# An antibody Fv against an Rv0428c-like SH3 domain

The starting design was an antibody Fv set across a group of strands and loops on its target, a histone acetyltransferase Rv0428c-like SH3 domain-containing protein. None of these antibodies was made or assayed, so every structure and binding outcome here is a prediction.

Target sequence: MNLPEPGHRVVVRYMLPTGQATDALGELLSADAETVTVDGKRGVERIPRSAIIAAKEVPPPPAPRPRRHPSSPA

Starting Fv: VH: EVKLEESGGGLVQPGGSMKLSCATSGFTFSLDYMDWVRQSPEKGLEWVAEIFSKKFPNATYYAESVKGRFTISRDDSKRRVYLQMNTLRAEDTGIYYCTGNFSYDAGLNYWGQGTLVTVSA VL: DVVMTQTPLSLPVSLGNQASISCRSSQSFVSSKGNALIHWYLQKPGQSPKLLIYKVSNRASGVPDRFSGSGSGTDFTLKISRVEAEDLGVYFCSQGIPLPFTFGSGTKLEIK

A model of the two together, with the target as the first chain:
């Protein structure tokens, strides 16, 4: 599987020992030969590559709209 | 409250074997990670091995300097983590700490007092 | 392996003064959330290391507020605002993202 450089947003689907699948969605911190590390909503998870079902880059969230400068002299 | 206590260190000749034990106490087994870290004057603090959380109970990882010689394991019924060290070398000399945390991203919050391993001809 | 370089290696300081310890990594830790896994430990004489700061700037439980951490990218700093006698020992930084986890060589804080 091909992952982006660290800093990009990813989703990593992996298998739990129970046989259920779950997702880590967040910033890719590291992808080494043995593990993939994602900083997601549940915190930082280091996931063994052997447990990974699928992984891909996902688009960043939409940017917040620009703030209008408050006009004190208004 | 988690407490960690290492045992099993001592003097051993090069090429010998030794098994370290780390007793864990406290009634929460909330630690997600257990590691061995060693300390020597020459190399400072050096990560040795990690056994992964309950999510991945058979996942183990090793520093390159110890791969193939050391084995980390755990026995949850005895509340212990072990480090089997084979083919010991002089550079393995140091104080060995068992350590860990309940959260991967919060550093190593729990440390034992350490056990000294001396590999000397 | 990520090399963690600490400066200074030895830091004499008068009681009540500020101390500052620098840690530089050989690899930039990319995190838009500020979640670099850079940690700081204190090893007092005759003791095992004790976690002081995790994730750059978060104090571990029971750590006084005179300890603070900061930094980003490759440059990280531990500050002690008013050094007390119980603060002496060796301070280590570490990184916890790519394996192997690596530690700095330590900074020995000495009271003048």
């Amino acid at each position: 599987m091909n992952l982006p450089e660290p800093g990009h947003r990813v989703v990593v689907r992996y298998m739990l020992p129970t046989g259920q699948a779950t997702d880590a969605l967040g910033e890719l911190l590291s992808a080494d030969a043995e593990t993939v590390t994602v900083d997601g909503k549940r915190g930082v998870e280091r996931i063994p590559r052997s447990a990974i079902i699928a992984a891909k880059e996902v688009p960043p969230p939409p940017a917040p709209r620009p703030r209008r400068h408050p006009s004190s002299p208004a | 409250e988690v407490k960690l206590e290492e045992s099993g260190g001592g003097l051993v000749q090069p090429g010998g074997s030794m098994k370290l034990s780390c007793a864990t106490s406290g009634f929460t087994f909330s630690l997600d990670y257990m590691d061995w870290v060693r300390q020597s004057p020459e190399k400072g603090l050096e990560w040795v091995a990690e056994i992964f959380s309950k999510k991945f109970p058979n996942a183990t990882y090793y520093a390159e300097s110890v791969k193939g010689r050391f084995t980390i394991s755990r026995d949850d019924s005895k509340r212990r983590v072990y480090l089997q060290m084979n083919t010991l070398r002089a550079e393995d000399t140091g104080i060995y700490y068992c350590t860990g945390n309940f959260s991967y991203d919060a550093g190593l919050n729990y440390w034992g007092q350490g056990t000294l391993v001396t590999v000397s001809a | 392996d990520v090399v963690m370089t600490q400066t200074p290696l030895s830091l004499p300081v008068s009681l009540g003064n500020q101390a500052s310890i620098s840690c530089r990594s050989s690899q930039s830790f990319v995190s838009s959330k500020g979640n670099a896994l850079i940690h700081w430990y204190l090893q007092k004489p005759g003791q095992s290391p004790k976690l002081l700061i995790y994730k750059v700037s978060n104090r571990a439980s029971g750590v006084p507020d005179r300890f603070s951490g900061s930094g980003s990218g490759t440059d990280f700093t531990l500050k002690i605002s008013r050094v007390e006698a119980e603060d002496l020992g060796v301070y280590f930084c570490s990184q916890g993202i790519p394996l192997p986890f690596t530690f700095g060589s330590g900074t020995k804080l000495e009271i003048k």

Numbering runs sequentially along each chain, not by an antibody convention. The prefixes H: and L: mark heavy- and light-chain residues, and unprefixed residues belong to the target.

Target Arg46 lay in the middle, touched by H:Phe52, H:Tyr104, L:Ile97 and L:Leu99. In CDR-H2, H:Phe56 rested against Tyr14, Ile47, Pro48 and Ala51, while H:Lys55 hydrogen-bonded to Tyr14 and formed a salt bridge with Glu45. CDR-L1 met the acidic Glu27 and Asp39.

## CDR-L1 and the neighbouring heavy-chain loops

The first mutant combined H:A106P, L:S32K and L:G96N, and its predicted binding was stronger. H:Ala106 had lacked a steady contact, whereas proline packed against Val44 and Arg46. L:Lys32 kept the serine's backbone hydrogen bond to Glu27 and, being longer, reached the backbone of Gly7. Position L:96 only grazed Arg46 before and after. Elsewhere, H:Tyr104 let go of Arg46, while H:Glu50 and L:Phe101 engaged it. The credit could not be divided, and all three mutations were carried forward in the current lead.

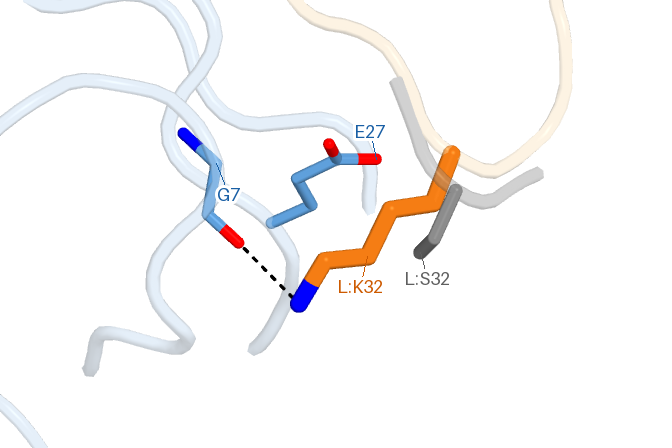
L:S32K beside Gly7 and Glu27, with the old side chain in gray, the new one in orange and target residues in blue. In every panel, a dashed line is a polar contact in that particular model; the text follows the consensus of the predictions, so the two can differ.

H:Y104G, L:K33L and L:L37Y together weakened predicted binding. No reliable pose emerged, so only the old contacts offered clues. Glycine removed a ring that had lain along Arg42, Gly43 and Glu45, and leucine could not reproduce the salt bridge from L:Lys33 to Asp39. Tyrosine may also have been too bulky where L:Leu37 met Val44.

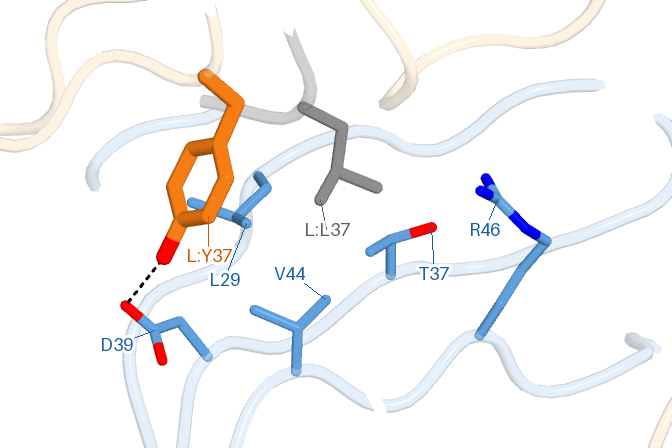
L:L37Y with Leu29, Thr37, Asp39, Val44 and Arg46.

Pairing H:K55N with the reversion L:K32S gave weaker predicted binding and an uncertain pose. H:Lys55 had used its hydrocarbon stem against Tyr14 and Leu16 and its charged tip against Glu45, a double role that short, neutral asparagine was unlikely to fill. Serine at L:32 presumably gave up the reach to Gly7.

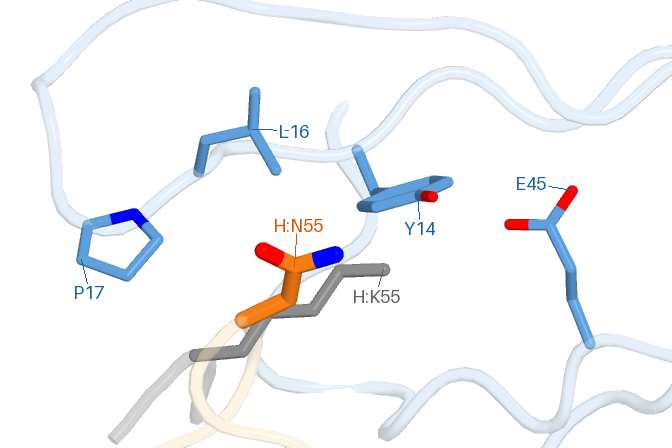
H:K55N with Tyr14, Leu16, Pro17 and Glu45.

## CDR-L3 and the surroundings of Arg46

With L:I97T and L:L99F, predicted binding became much stronger. L:Ile97 had packed on Leu29, Ser30 and Thr37; the smaller, more polar threonine kept Ser30 and made a backbone hydrogen bond to Arg46. L:Phe99 left the leucine's contacts with Asp32 and Glu34 to pack on Arg46, whose flat, charged end generally suits an aromatic ring. Although the H:Glu50 salt bridge disappeared, this double mutant became the current lead.

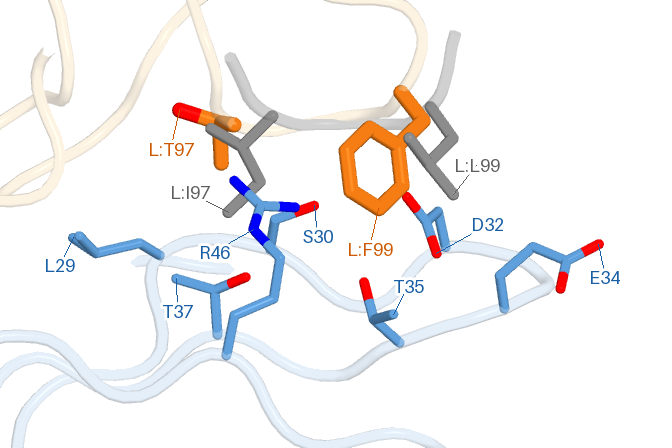
L:I97T and L:L99F with Leu29, Ser30, Asp32, Glu34, Thr35, Thr37 and Arg46.

The next mutant carried H:Y33F, L:N35S and L:F101Y, and was predicted to bind much more weakly. It could not be placed with confidence. H:Tyr33 had hydrogen-bonded to the Arg46 backbone, and phenylalanine lacked the necessary hydroxyl. L:F101Y added a hydroxyl to a ring already against Arg46, possibly crowding it. L:Asn35 had only brushed Leu29 and Asp39, so its contacts explained little.

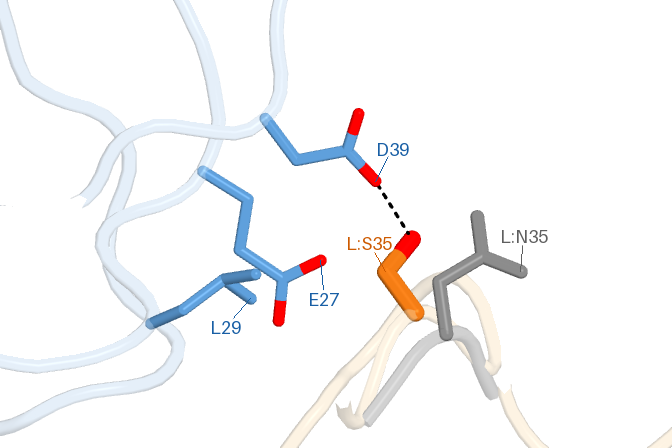
L:N35S with Glu27, Leu29 and Asp39.

H:Y33K, H:F56V and H:P106A lowered predicted binding sharply. Lysine replaced the hydrogen bond to Arg46 with a nearby positive charge, which probably repelled it. Valine retained only Ala51 from the patch that H:Phe56 had covered, and alanine lost the proline's hold on Val44. The whole pose shifted, and H:Lys55 came away from Tyr14.

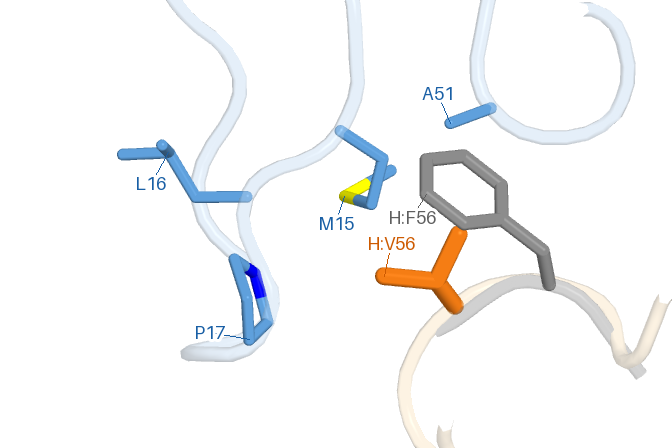
H:F56V with Met15, Leu16, Pro17 and Ala51, with the previous binder superimposed on the new pose.

## CDR-H2 and the light-chain loops

Predicted binding was also far weaker for H:F56I, H:Y104Q and L:K55Y, with no dependable pose. Isoleucine is hydrophobic but lacks the broad face that had spanned Tyr14, Ile47, Pro48 and Ala51. Tyrosine removed the charge behind a salt bridge from L:Lys55 to Asp39. In this lead, H:Tyr104 bonded to Val44 backbone to backbone, which glutamine could in principle also do, leaving its role unclear.

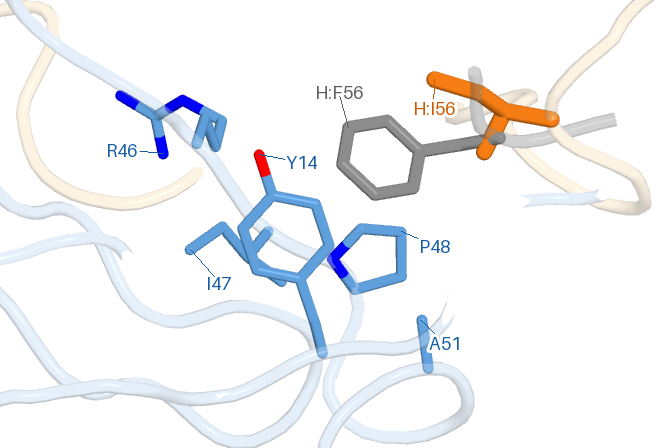
H:F56I with Tyr14, Arg46, Ile47, Pro48 and Ala51, with the mutant superimposed on the earlier design's pose.

Combining H:P106G with L:V30L produced a large drop in predicted binding. Glycine, like alanine before it, made no steady contact at H:106, and it may have loosened a loop that proline had stiffened. Leucine only skimmed Pro6, where L:Val30 had packed. L:Lys32 also stopped packing on Gly7, and L:Lys55 lost its salt bridge to Asp39.

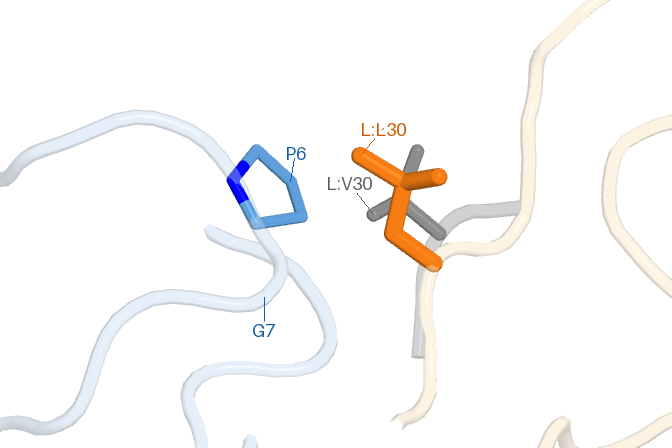
L:V30L beside Pro6 and Gly7.

L:F99S alone made predicted binding much weaker. The ring's packing on Arg46 gave way to a backbone hydrogen bond to Asp32, and more distant contacts with Pro17, Glu27 and Gly7 were lost. The H:Glu50 salt bridge returned but did not compensate. As a single mutation, this showed a clear preference for phenylalanine over serine, probably because the ring filled space that serine could not.

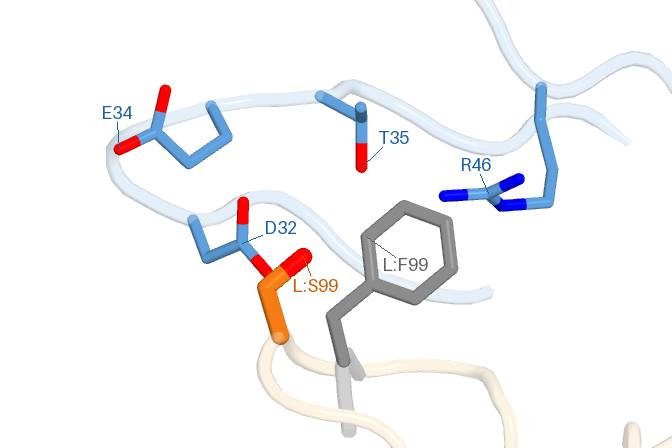
L:F99S with Asp32, Glu34, Thr35 and Arg46.

For H:K54F, H:K55N and H:F56W, three adjacent mutations in CDR-H2, predicted binding fell steeply. The pose was unresolved. H:Lys54 had scarcely reached Pro17, but asparagine at H:55 again removed the charge that paired with Glu45. Tryptophan may have been too large for the H:Phe56 site, although this mutant could not establish that.

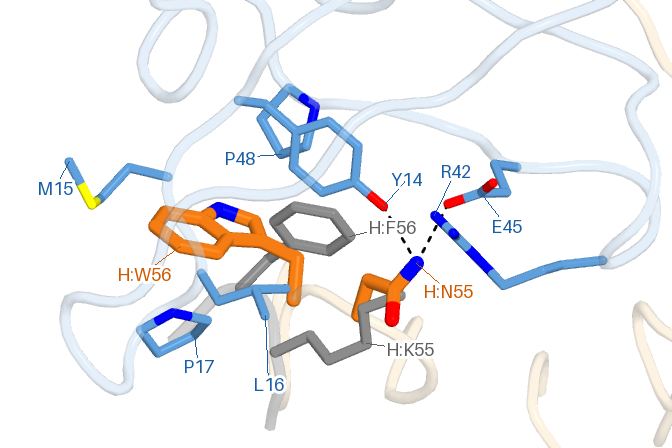
H:F56W and H:K55N with Tyr14, Leu16, Pro17, Arg42, Glu45 and Pro48.

The mutant with L:S31T, L:L37T and L:F101Y had far weaker predicted binding. It too lacked a trustworthy pose. L:Ser31 had hydrogen-bonded to Glu27, which threonine might still have managed. At L:37, threonine offered less nonpolar surface than the leucine against Leu29 and Val44. L:F101Y had now appeared twice in weaker mutants, though never alone.

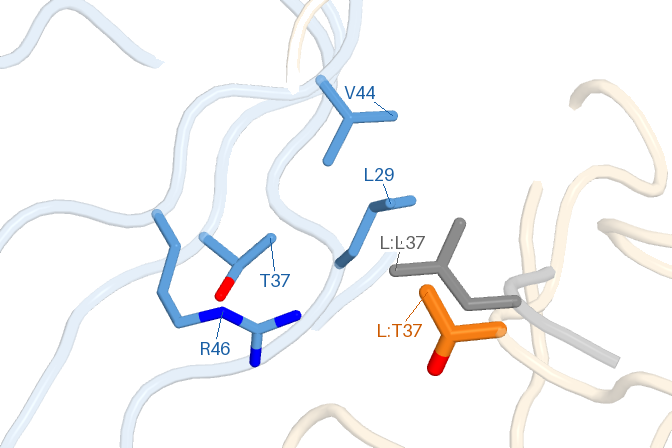
L:L37T with Leu29, Thr37, Val44 and Arg46.

L:K32T, L:F99N and L:F101D led to much weaker predicted binding. Threonine hydrogen-bonded to Glu27 but no longer reached Gly7. L:Asn99 formed hydrogen bonds with Asp32, Thr35 and Arg46, while L:Asp101, despite its complementary charge, hardly met Arg46. Both rings had previously packed on that arginine, and the new polar contacts apparently did not make up for what was lost.

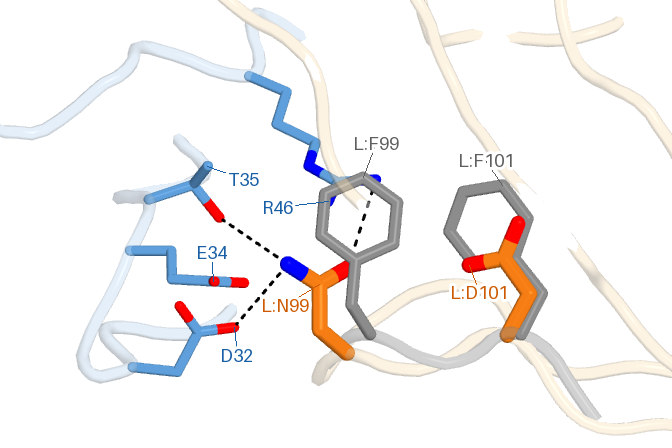
L:F99N and L:F101D with Asp32, Glu34, Thr35 and Arg46.

## CDR-H1 and CDR-H3

The single mutation H:D32Y made predicted binding much stronger. Neither aspartate nor tyrosine touched the target steadily, so direct contacts did not explain the gain; an effect on loop shape or overall charge was possible. Elsewhere, H:Glu50 regained its salt bridge to Arg46, H:Ala59 packed on Pro48 and H:Tyr104 on Glu45, while contacts with Glu27, Leu29 and Thr35 were lost. This mutant became the current lead, and in it L:Phe99 lay against Glu34 and Thr35.

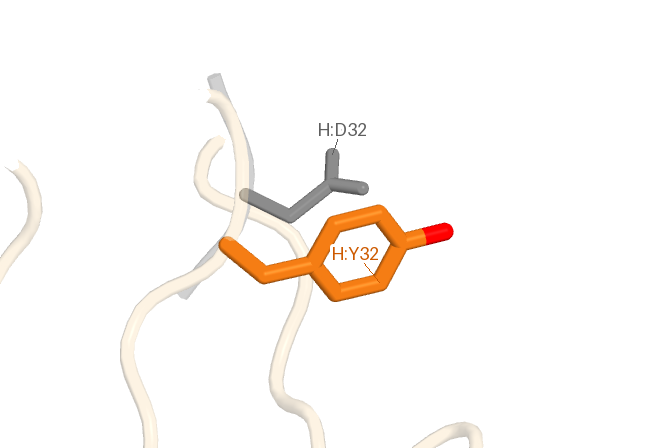
H:D32Y, with no target residue near enough to be drawn.

Introducing H:Y33R and H:Y104P left predicted binding far weaker. Like lysine earlier, arginine at H:33 traded the hydrogen bond to Arg46 for a like charge beside it. H:Pro104 made a backbone hydrogen bond with Val44 but gave up the tyrosine's packing along Arg42, Gly43 and Glu45. Its neighbour H:Asp105 lost its own bonds to the Val44 backbone.

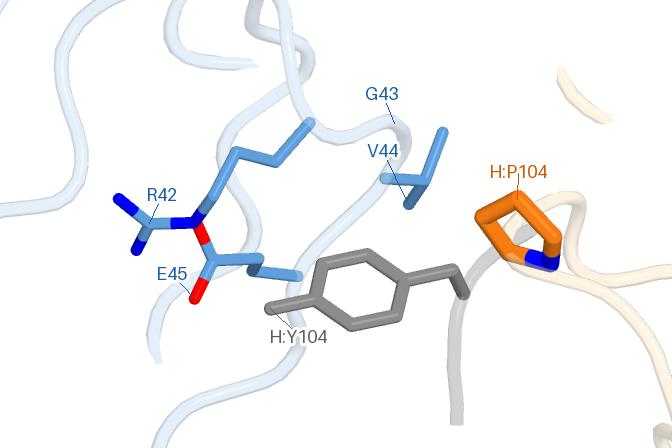
H:Y104P with Arg42, Gly43, Val44 and Glu45.

H:F56P, H:Y104F and L:S31P greatly weakened predicted binding. No convincing pose was found. Proline at H:56 removed the ring from the Tyr14 and Pro48 patch, and either new proline could have distorted its loop, even though L:Ser31 was by then only marginally in contact. H:Phe104 kept a ring, so the value of the tyrosine's hydroxyl remained unknown.

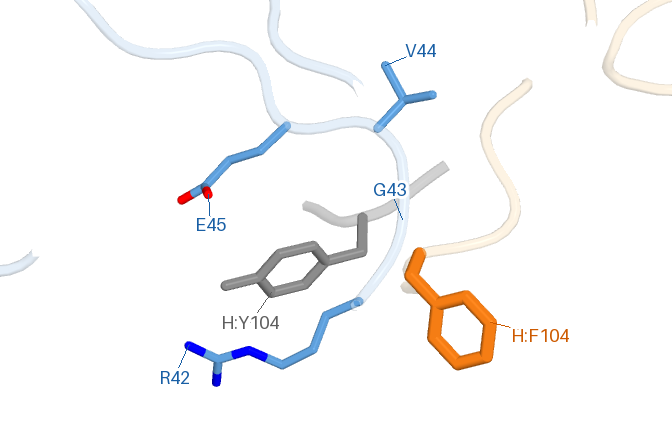
H:Y104F with Arg42, Gly43, Val44 and Glu45, with the mutant superimposed on the earlier design's pose.

Predicted binding was weaker with H:N101T, H:Y104E and L:F99V. Position H:101 lost only a glancing contact with Arg46. H:Glu104 bonded to the Val44 backbone but put a negative charge near Glu45, and H:Asp105 again lost its backbone pairing. L:Val99 merely grazed Asp32 and Arg46, where phenylalanine had bonded to Asp32 and packed on Glu34 and Thr35.

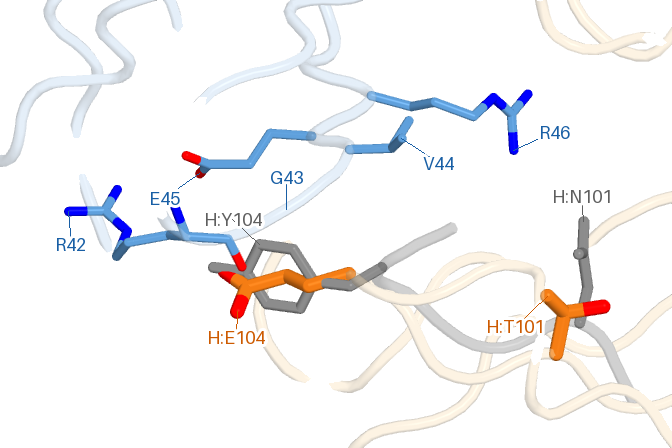
H:Y104E and H:N101T with Arg42, Gly43, Val44, Glu45 and Arg46.

## The whole interface

The best design overall was the lead produced by H:D32Y, which also carried H:A106P, L:S32K, L:G96N, L:I97T and L:L99F. Its predicted binding was much stronger than that of the starting Fv, and its interface was modelled with confidence.

Final Fv: VH: EVKLEESGGGLVQPGGSMKLSCATSGFTFSLYYMDWVRQSPEKGLEWVAEIFSKKFPNATYYAESVKGRFTISRDDSKRRVYLQMNTLRAEDTGIYYCTGNFSYDPGLNYWGQGTLVTVSA VL: DVVMTQTPLSLPVSLGNQASISCRSSQSFVSKKGNALIHWYLQKPGQSPKLLIYKVSNRASGVPDRFSGSGSGTDFTLKISRVEAEDLGVYFCSQNTPFPFTFGSGTKLEIK

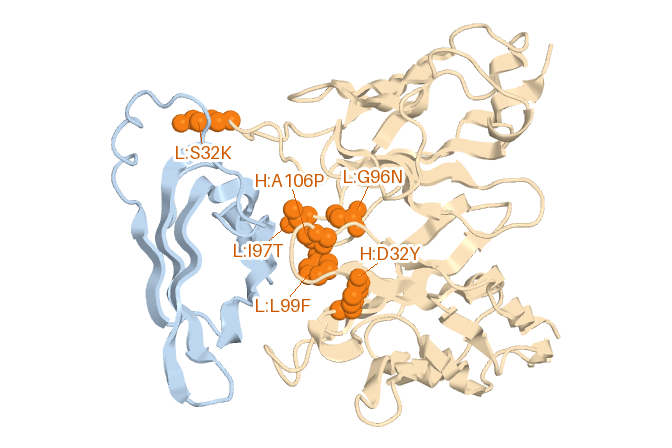
The final complex, with the target in pale blue, the binder in pale orange and side chains that differ from the start as orange spheres.

The predictions favored surrounding Arg46 with the rings of H:Phe52, L:Phe101 and H:Pro106, an acid at H:50, and a tyrosine at H:33 to bond to its backbone. Along the same strand, they favored H:Tyr104 over Arg42, Gly43 and Glu45, with H:Asp105 paired to the Val44 backbone and L:Leu37 against its side chain. The Tyr14 and Pro48 patch suited phenylalanine at H:56, flanked by H:Lys55 reaching Glu45.

On the light-chain side, the favored arrangement had lysines at L:32 and L:33 meeting Glu27 and Asp39, L:Thr97 hydrogen-bonding to Ser30 and Thr37, and phenylalanine at L:99. Only L:Phe99 and H:Tyr32, which made no steady target contact, were supported by single mutations; the other preferences were inferred from combined mutations or from the modelled contacts. The predictions argued against positive charge at H:33, negative charge at H:104, replacing H:Pro106 with alanine or glycine, and exchanging the interface's aromatic rings for small or polar side chains, even when new hydrogen bonds appeared.